Designing a minibinder against a Bacillales nicotinamidase

The target is a nicotinamidase from Bacillales, possibly one domain of the full protein. Its binding site combines an exposed strand, neighbouring loops and a short helix.

Target sequence: MKHSSPRMAMLIIDMINDFSFEDGQDLLASASHLPEKISILKKQLKSHHVPIIYVNDNYGRWQSDFKDLYSHCLQQQGNVREFNEMIKPEDDDYFVLKPQFSGFYATPLDILLRQLDVQTLLICGIAGNMCVHFTANDAYMRKFKLFIPSDLSASLTEEENDQAISIMSTVLRATTTPSDQLVINSMLKEADDYYERTI

Starting binder, 74 residues: MRYSSYLIPYDENTALYVLEDVTDEEIEEARREMRENGVSDVRLAAFYRRDGKRYAIFAVDLEEGRAFVRRRRR

Predicted starting complex, target first:
């Protein structure tokens, strides 16, 4: 029996961001290329009905209103506004608000992924050596197959990001193929095969 | 009330309070009602739309959440 939905989801980590924290401008500079590349892949995956899940820090606002967060980011000037405009959340996207680094920590992300019948994740966003890495590590511990395109994450420095990608490739066995070298239908087939072996 | 709601234990201290088929106003009403009824920390943890219905999930204290649900069942 053919299922009607893909067995993978795309996680977009902390891309709705005002960069107001201490190192924020340095991270913005390092990540300035990401919104366009991630948006291109998002559109491709969404055309194949892959769920898109924004996994975003609530920035200490426990009563956080995420639509107000996006509006706030769009009210900022210059590069911050442009960054957020290019990665705009859509009405049919999923939203998970996290209190800590990992998207799985104290959130319903695992429950949501199970309800979506997903066992493969493509993870991208910022920072590659922090929230992306912590989320990927928790996903590995939950037996998710991982795609972490090497060009779809950024850290304060390129070296730190390269180190994080290397660890995720070797330790978490993530596929780190750059996004423009991914073949969507092959990736979806791998996700289906993995789901059948694991579920 | 016009929406489905239920509580899922998450761990020994935390529960997830799930709202199905809710409006923005109903999400805010639920948050206020929980705070007025002894749930001291109400955190919106997820929201999404599926099959034309909106869902919201709050993370709350397990004991406070259970007490809240019991009171609404009266």
């Amino acid at each position: 029996m053919k299922h009607s939905s893909p067995r993978m989801a795309m996680l977009i980590i902390d891309m709705i961001n005002d960069f107001s924290f201490e190192d924020g401008q340095d991270l913005l500079a390092s990540a300035s290329h990401l919104p366009e590349k991630i948006s291109i892949l998002k559109k491709q995956l969404k055309s194949h009905h892959v769920p898109i899940i924004y996994v975003n820090d609530n920035y200490g606002r426990w009563q956080s209103d995420f639509k107000d967060l996006y509006s706030h980011c769009l009210q900022q000037q210059g590069n911050v506004r442009e960054f957020n405009e290019m990665i705009k959340p859509e009405d049919d996207d999923y939203f998970v608000l996290k209190p800590q680094f990992s998207g799985f920590y104290a959130t319903p992300l695992d429950i949501l992924l199970r309800q979506l019948d997903v066992q493969t994740l493509l993870i991208c966003g910022i920072a590659g050596n922090m929230c992306v890495h912590f989320t990927a590590n928790d996903a590995y511990m939950r037996k998710f197959k991982l795609f972490i395109p090497s060009d779809l994450s950024a850290s304060l420095t390129e070296e730190e990001n390269d180190q994080a990608i290397s660890i995720m490739s070797t330790v978490l066995r993530a596929t780190t193929t750059p996004s423009d070298q991914l073949v969507i239908n092959s990736m979806l087939k791998e996700a289906d095969d993995y789901y059948e072996r694991t579920i | 009330m016009r929406y489905s709601s239920y509580l899922i234990p998450y761990d020994e201290n935390t529960a997830l309070y799930v709202l199905e088929d809710v409006t923005d106003e109903e999400i805010e009403e639920a948050r206020r009602e929980m705070r007025e009824n002894g749930v001291s920390d109400v955190r919106l943890a997820a929201f999404y739309r599926r099959d034309g219905k909106r869902y919201a999930i709050f993370a709350v204290d397990l004991e406070e959440g259970r007490a809240f649900v019991r009171r609404r069942r009266r």

All structures and outcomes here are computed, so any statement about binding is a prediction and not a measurement.

The binder's third strand pairs with the target's strand, with backbone hydrogen bonds from binder A45 to target L97 and from binder F47 to target F95. Binder Y10 and R43 reach the target loop around A106, while binder L16 and I57 rest on target P108. Each candidate mutates the parent, the best design so far.

The first candidate, Y10->E with A45->Y, is predicted to be very harmful. Binder Y10 had hydrogen-bonded to the backbone of target F104 and A106, and binder A45 lay against target P108. The variant has no reliable placement on the target. Glutamate may lack the reach of tyrosine, or a ring at 45 may crowd the paired strands.

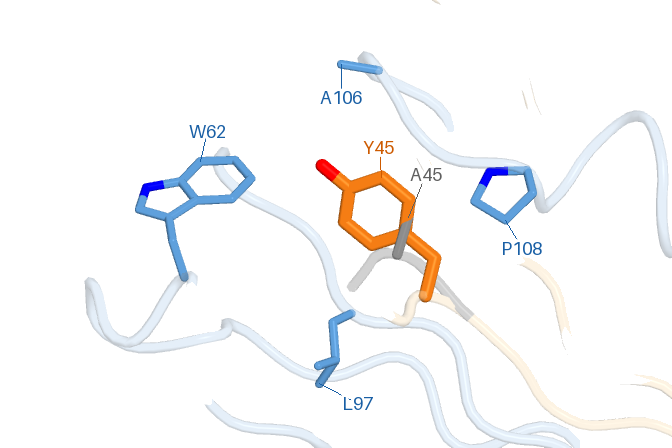
A45->Y near target L97 and P108, with the old side chain gray, the new one orange and target residues blue. Here and below, any dashes link polar atoms that lie close in one sampled model; the text goes by what most predictions agree on, which may be fewer bonds.

Combining V42->A with R43->E is also predicted to do great harm, and no dependable complex forms. Binder V42, in a loop, had no steady contact, whereas R43 lay against target W62 and P99 and hydrogen-bonded to the backbone of A106. Glutamate cannot donate that bond, making it the likelier cause.

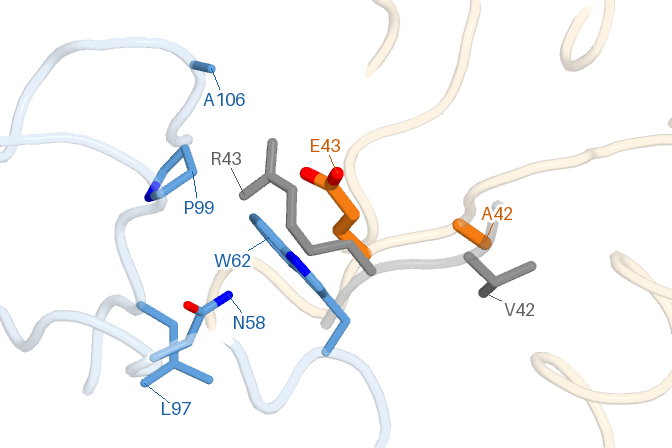
R43->E and V42->A, with target W62, P99 and A106.

For R43->K with A45->V, the prediction is severe harm, again without a settled pose. Lysine keeps the charge but lacks arginine's flat, multi-donor tip for the target loop. Valine adds a branch where alanine met target P108. Either could be responsible.

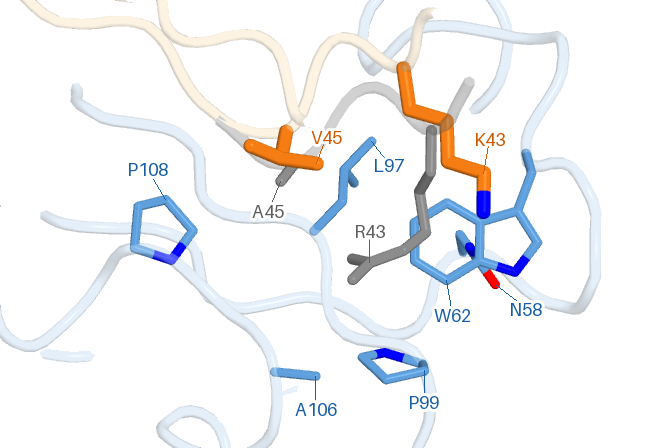
A45->V and R43->K, with target W62, L97, A106 and P108.

Next, R35->M with A46->E is predicted to be very harmful. Binder R35, on the first helix, only grazed target Q63, but A46 sat against target V96 and P108. Burying a charge in that nonpolar spot plausibly explains why the binder no longer docks convincingly.

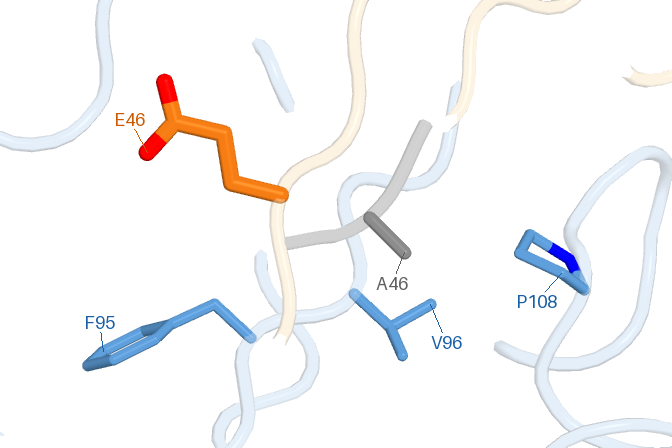
A46->E laid onto the parent's pose, beside target F95, V96 and P108.

R43->K paired with F47->L brings a large predicted harm and no trustworthy pose. The binder's F47 ring covered target F66 and F95, and leucine offers less flat surface. Since the arginine is replaced too, the blame cannot be divided.

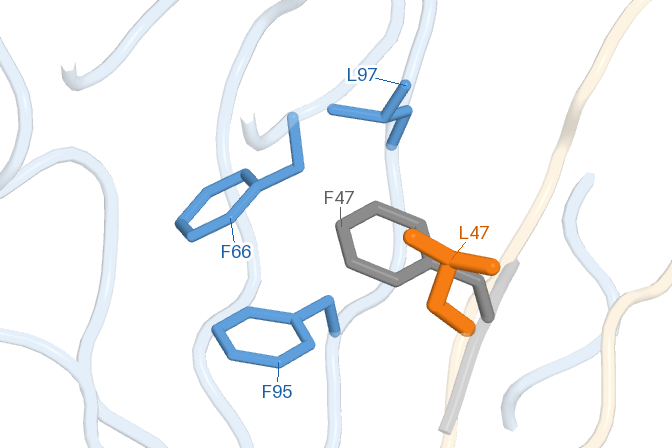
F47->L beside target F66, F95 and L97.

The candidate with R35->S and L44->T is predicted to be strongly harmful, leaving its placement uncertain. Binder L44, on the pairing strand, touched target L97. Shorter, more polar threonine may cover that leucine poorly, while R35 had little contact to lose.

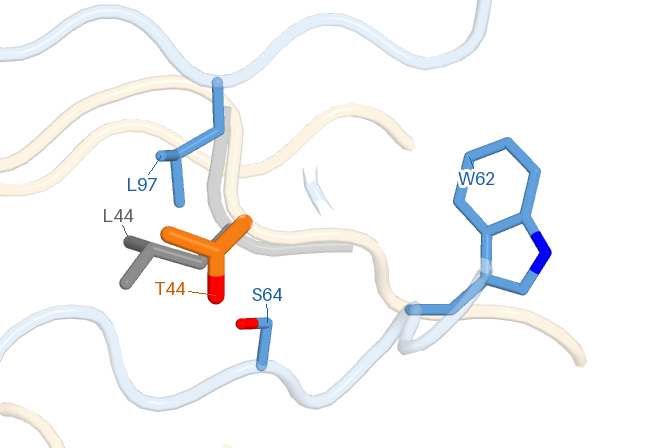
L44->T laid onto the parent's pose, near target W62, S64 and L97.

With V42->F and A45->W, the predicted effect is very harmful and no clear pose remains. Binder position 42 had no lasting contact, but 45 bonds to target L97 beside P108. Tryptophan probably holds the strands apart, consistent with the tyrosine and valine candidates.

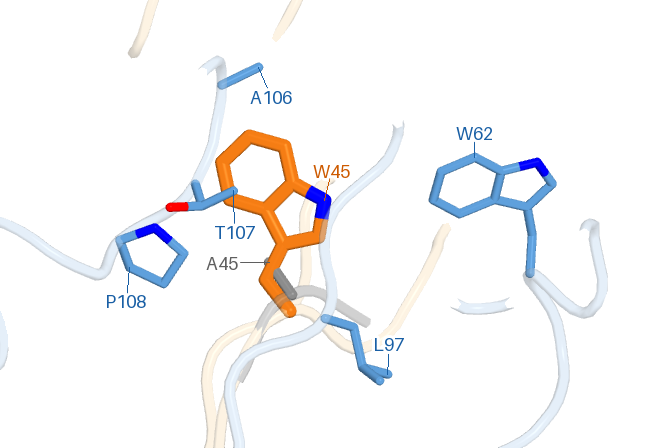
A45->W near target W62, L97 and P108.

F47->A together with R49->N is predicted to harm binding greatly, and the docking becomes unreliable. Binder R49 only brushed target D91 and Y94. The more obvious loss is the ring at 47, since a methyl group cannot cover target F66 and F95.

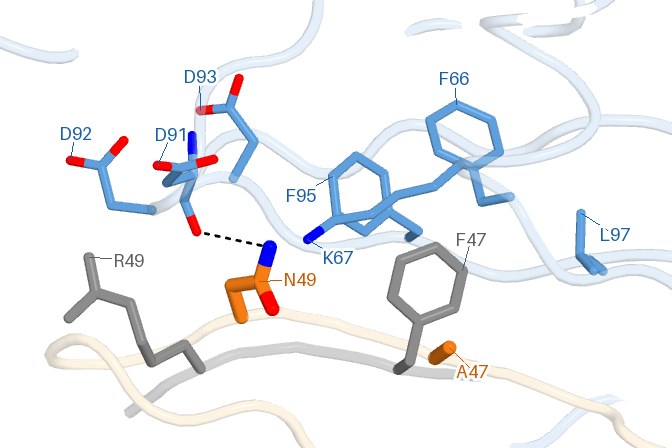
F47->A and R49->N, with target F66, D91 and F95.

The pair L16->F and F47->W is predicted to be helpful. On the binder's second strand, L16 touched only target P108, whereas F16 spreads across A106, T107, P108 and I111. Binder W47 keeps the backbone bond and packing with target F95, and exchanges F66 for K67. Elsewhere, binder I8 gains target I111, while L44 loses L97 and A46 loosens from V96 and P108. Broader aromatic coverage likely accounts for the gain, though neither mutation is tested alone. Both carry forward into the new parent.

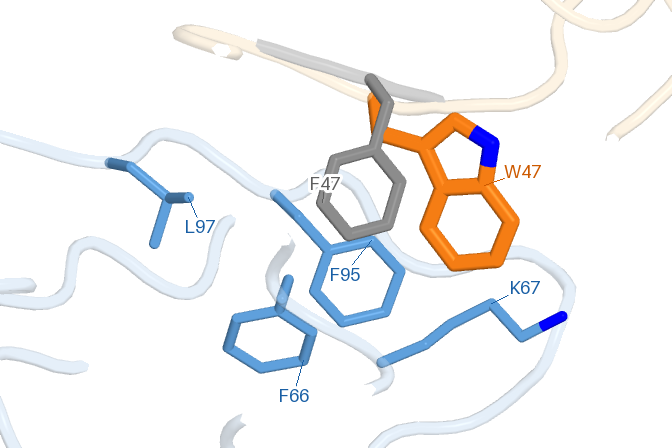
F47->W among target F66, K67, F95 and L97.

T14->I with R50->L is predicted to help as well. Binder T14 had no steady contact, and isoleucine just reaches target A106. Binder R50 hydrogen-bonded to the backbone of target Q115 and touched L116, while leucine simply rests against Q115. These contacts do not clearly explain the gain. This candidate becomes the parent.

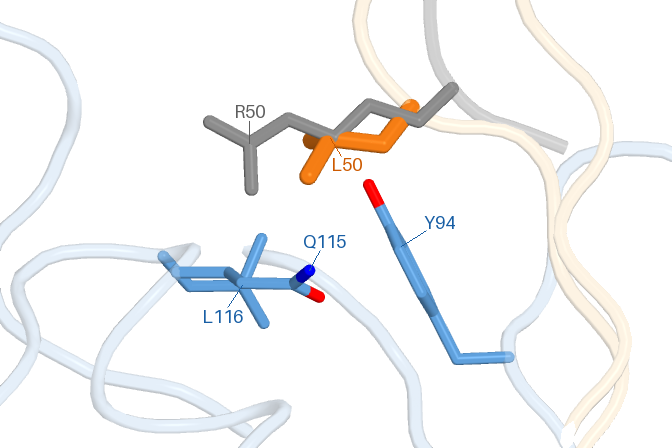
R50->L beside target Y94, Q115 and L116.

Making I8->V and A46->I is predicted to be very harmful, with no credible pose. Binder I8 lay on target I111, and valine is a carbon shorter. Binder A46 only lightly touched target F95, V96 and P108, yet may have no room to grow. Crowding would fit both the isoleucine and the earlier glutamate candidate.

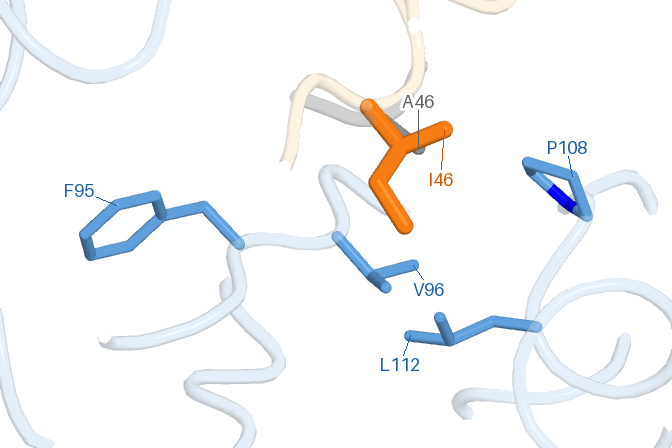
A46->I near target F95, V96, P108 and L112.

M34->L with D41->E is predicted to be harmless, about level with the parent, which stays. Neither binder position, one in the first helix and one in a loop, holds a steady target contact before or after.

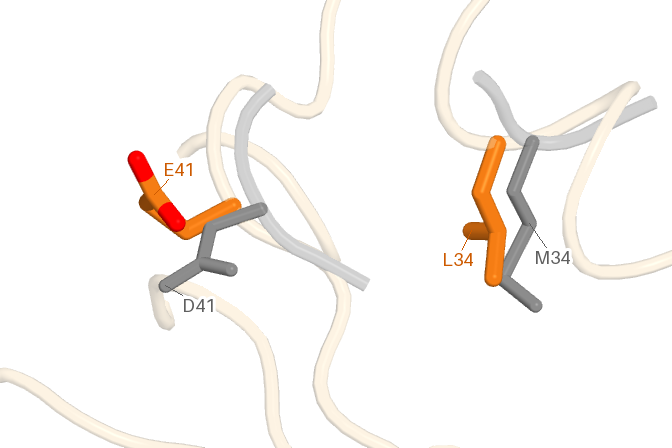
D41->E and M34->L, with no target residue close enough to draw.

Great harm is predicted for F16->N with A45->W, which has no well-defined pose. Small, polar asparagine replaces the binder ring that spanned the target from A106 to I111, and tryptophan again adds bulk at the strand pairing. Both changes plausibly contribute.

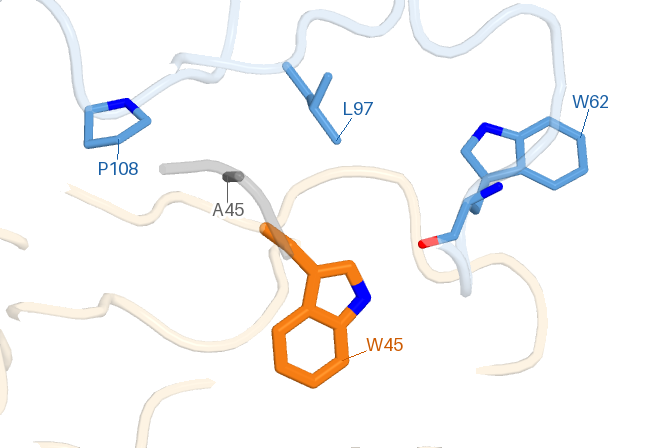
A45->W beside target W62, L97 and P108.

The combination of R35->E and S40->R is predicted to be harmless, and the parent stands. Binder position 35 loses its faint touch on target Q63, and loop position 40 has no steady contact either way. Binder R43 also drops a hydrogen bond to the backbone of target L97, at no evident net cost.

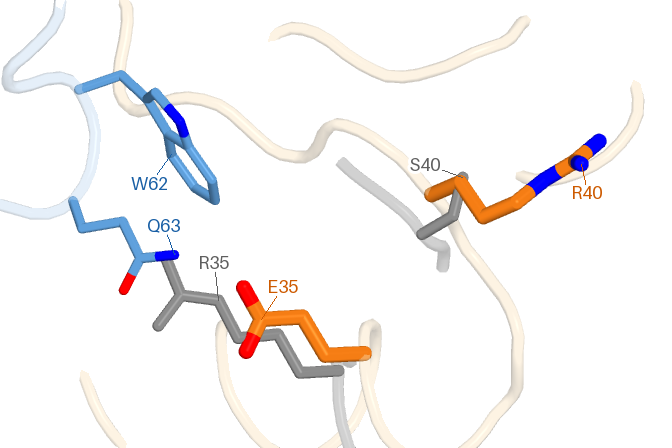
R35->E and S40->R, with target W62 and Q63.

M34->L with R35->E likewise proves harmless in the prediction and is not carried forward. Neither new side chain engages the target, and binder R43 again loses its bond to target L97. Tolerance of a charge reversal at 35 suggests that the earlier losses with R35->M and R35->S came from their partner mutations.

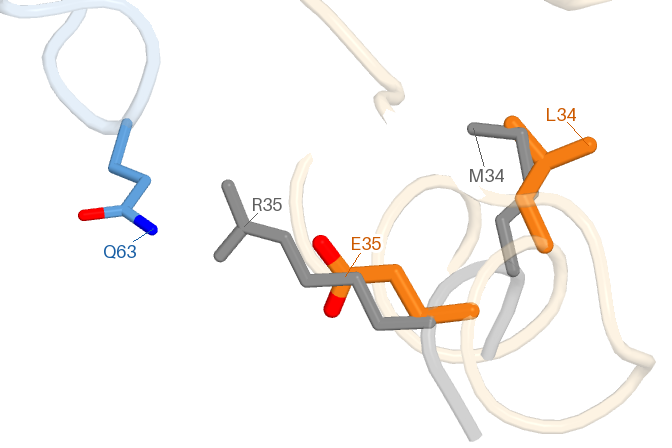
R35->E and M34->L, with target Q63.

W47->A with Y48->V is predicted to be very harmful, although the binder still docks. Binder A47 keeps the backbone bond to target F95 but loses the packing against it. Binder V48 still touches target Y94 and L112 but cannot make tyrosine's hydrogen bond to Q115. Strand pairing apparently needs side-chain support. The parent is retained.

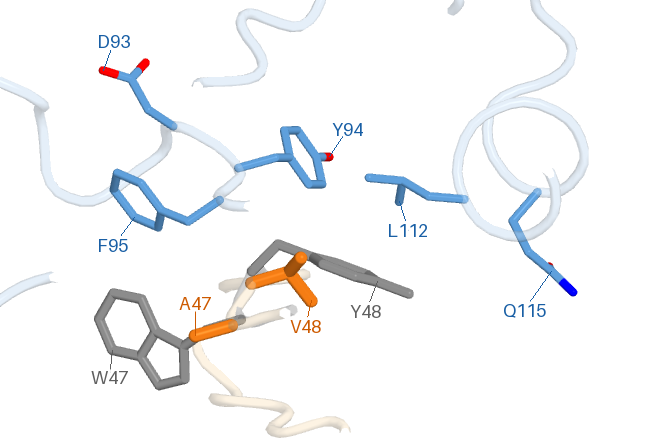
Y48->V and W47->A, with target Y94, F95, L112 and Q115.

The best design overall carries T14->I, L16->F, F47->W and R50->L. It is predicted to bind far better than the start, with a confidently modelled interface.

Final sequence: MRYSSYLIPYDENIAFYVLEDVTDEEIEEARREMRENGVSDVRLAAWYRLDGKRYAIFAVDLEEGRAFVRRRRR

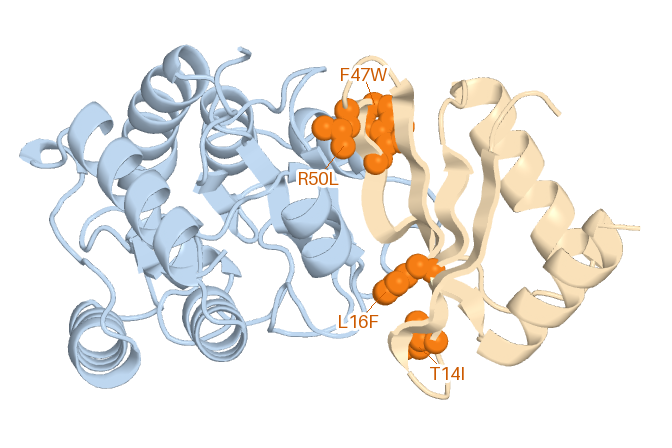
The final complex, with the target pale blue, the binder pale orange and the side chains that differ from the start as orange spheres.

The predictions favor a binder strand that pairs with target F95 and L97, with small alanines at binder 45 and 46 and a large aromatic at 47 against target F95. They favor phenylalanine at binder 16 and isoleucine at 8 over the target's P108 and I111 patch, and tyrosine at 48 and leucine at 50 beside target Q115. Binder Y10 and R43 appear worth keeping for their hydrogen bonds to the backbone of target A106, as does the leucine at 44, while binder 34, 35, 40 and 41 tolerate some change.

The changes to avoid are bulk at binder 45, bulk or charge at 46, smaller side chains at 16 and 47, and loss of the arginine at 43. Because every mutation comes paired with another, these preferences remain inferences.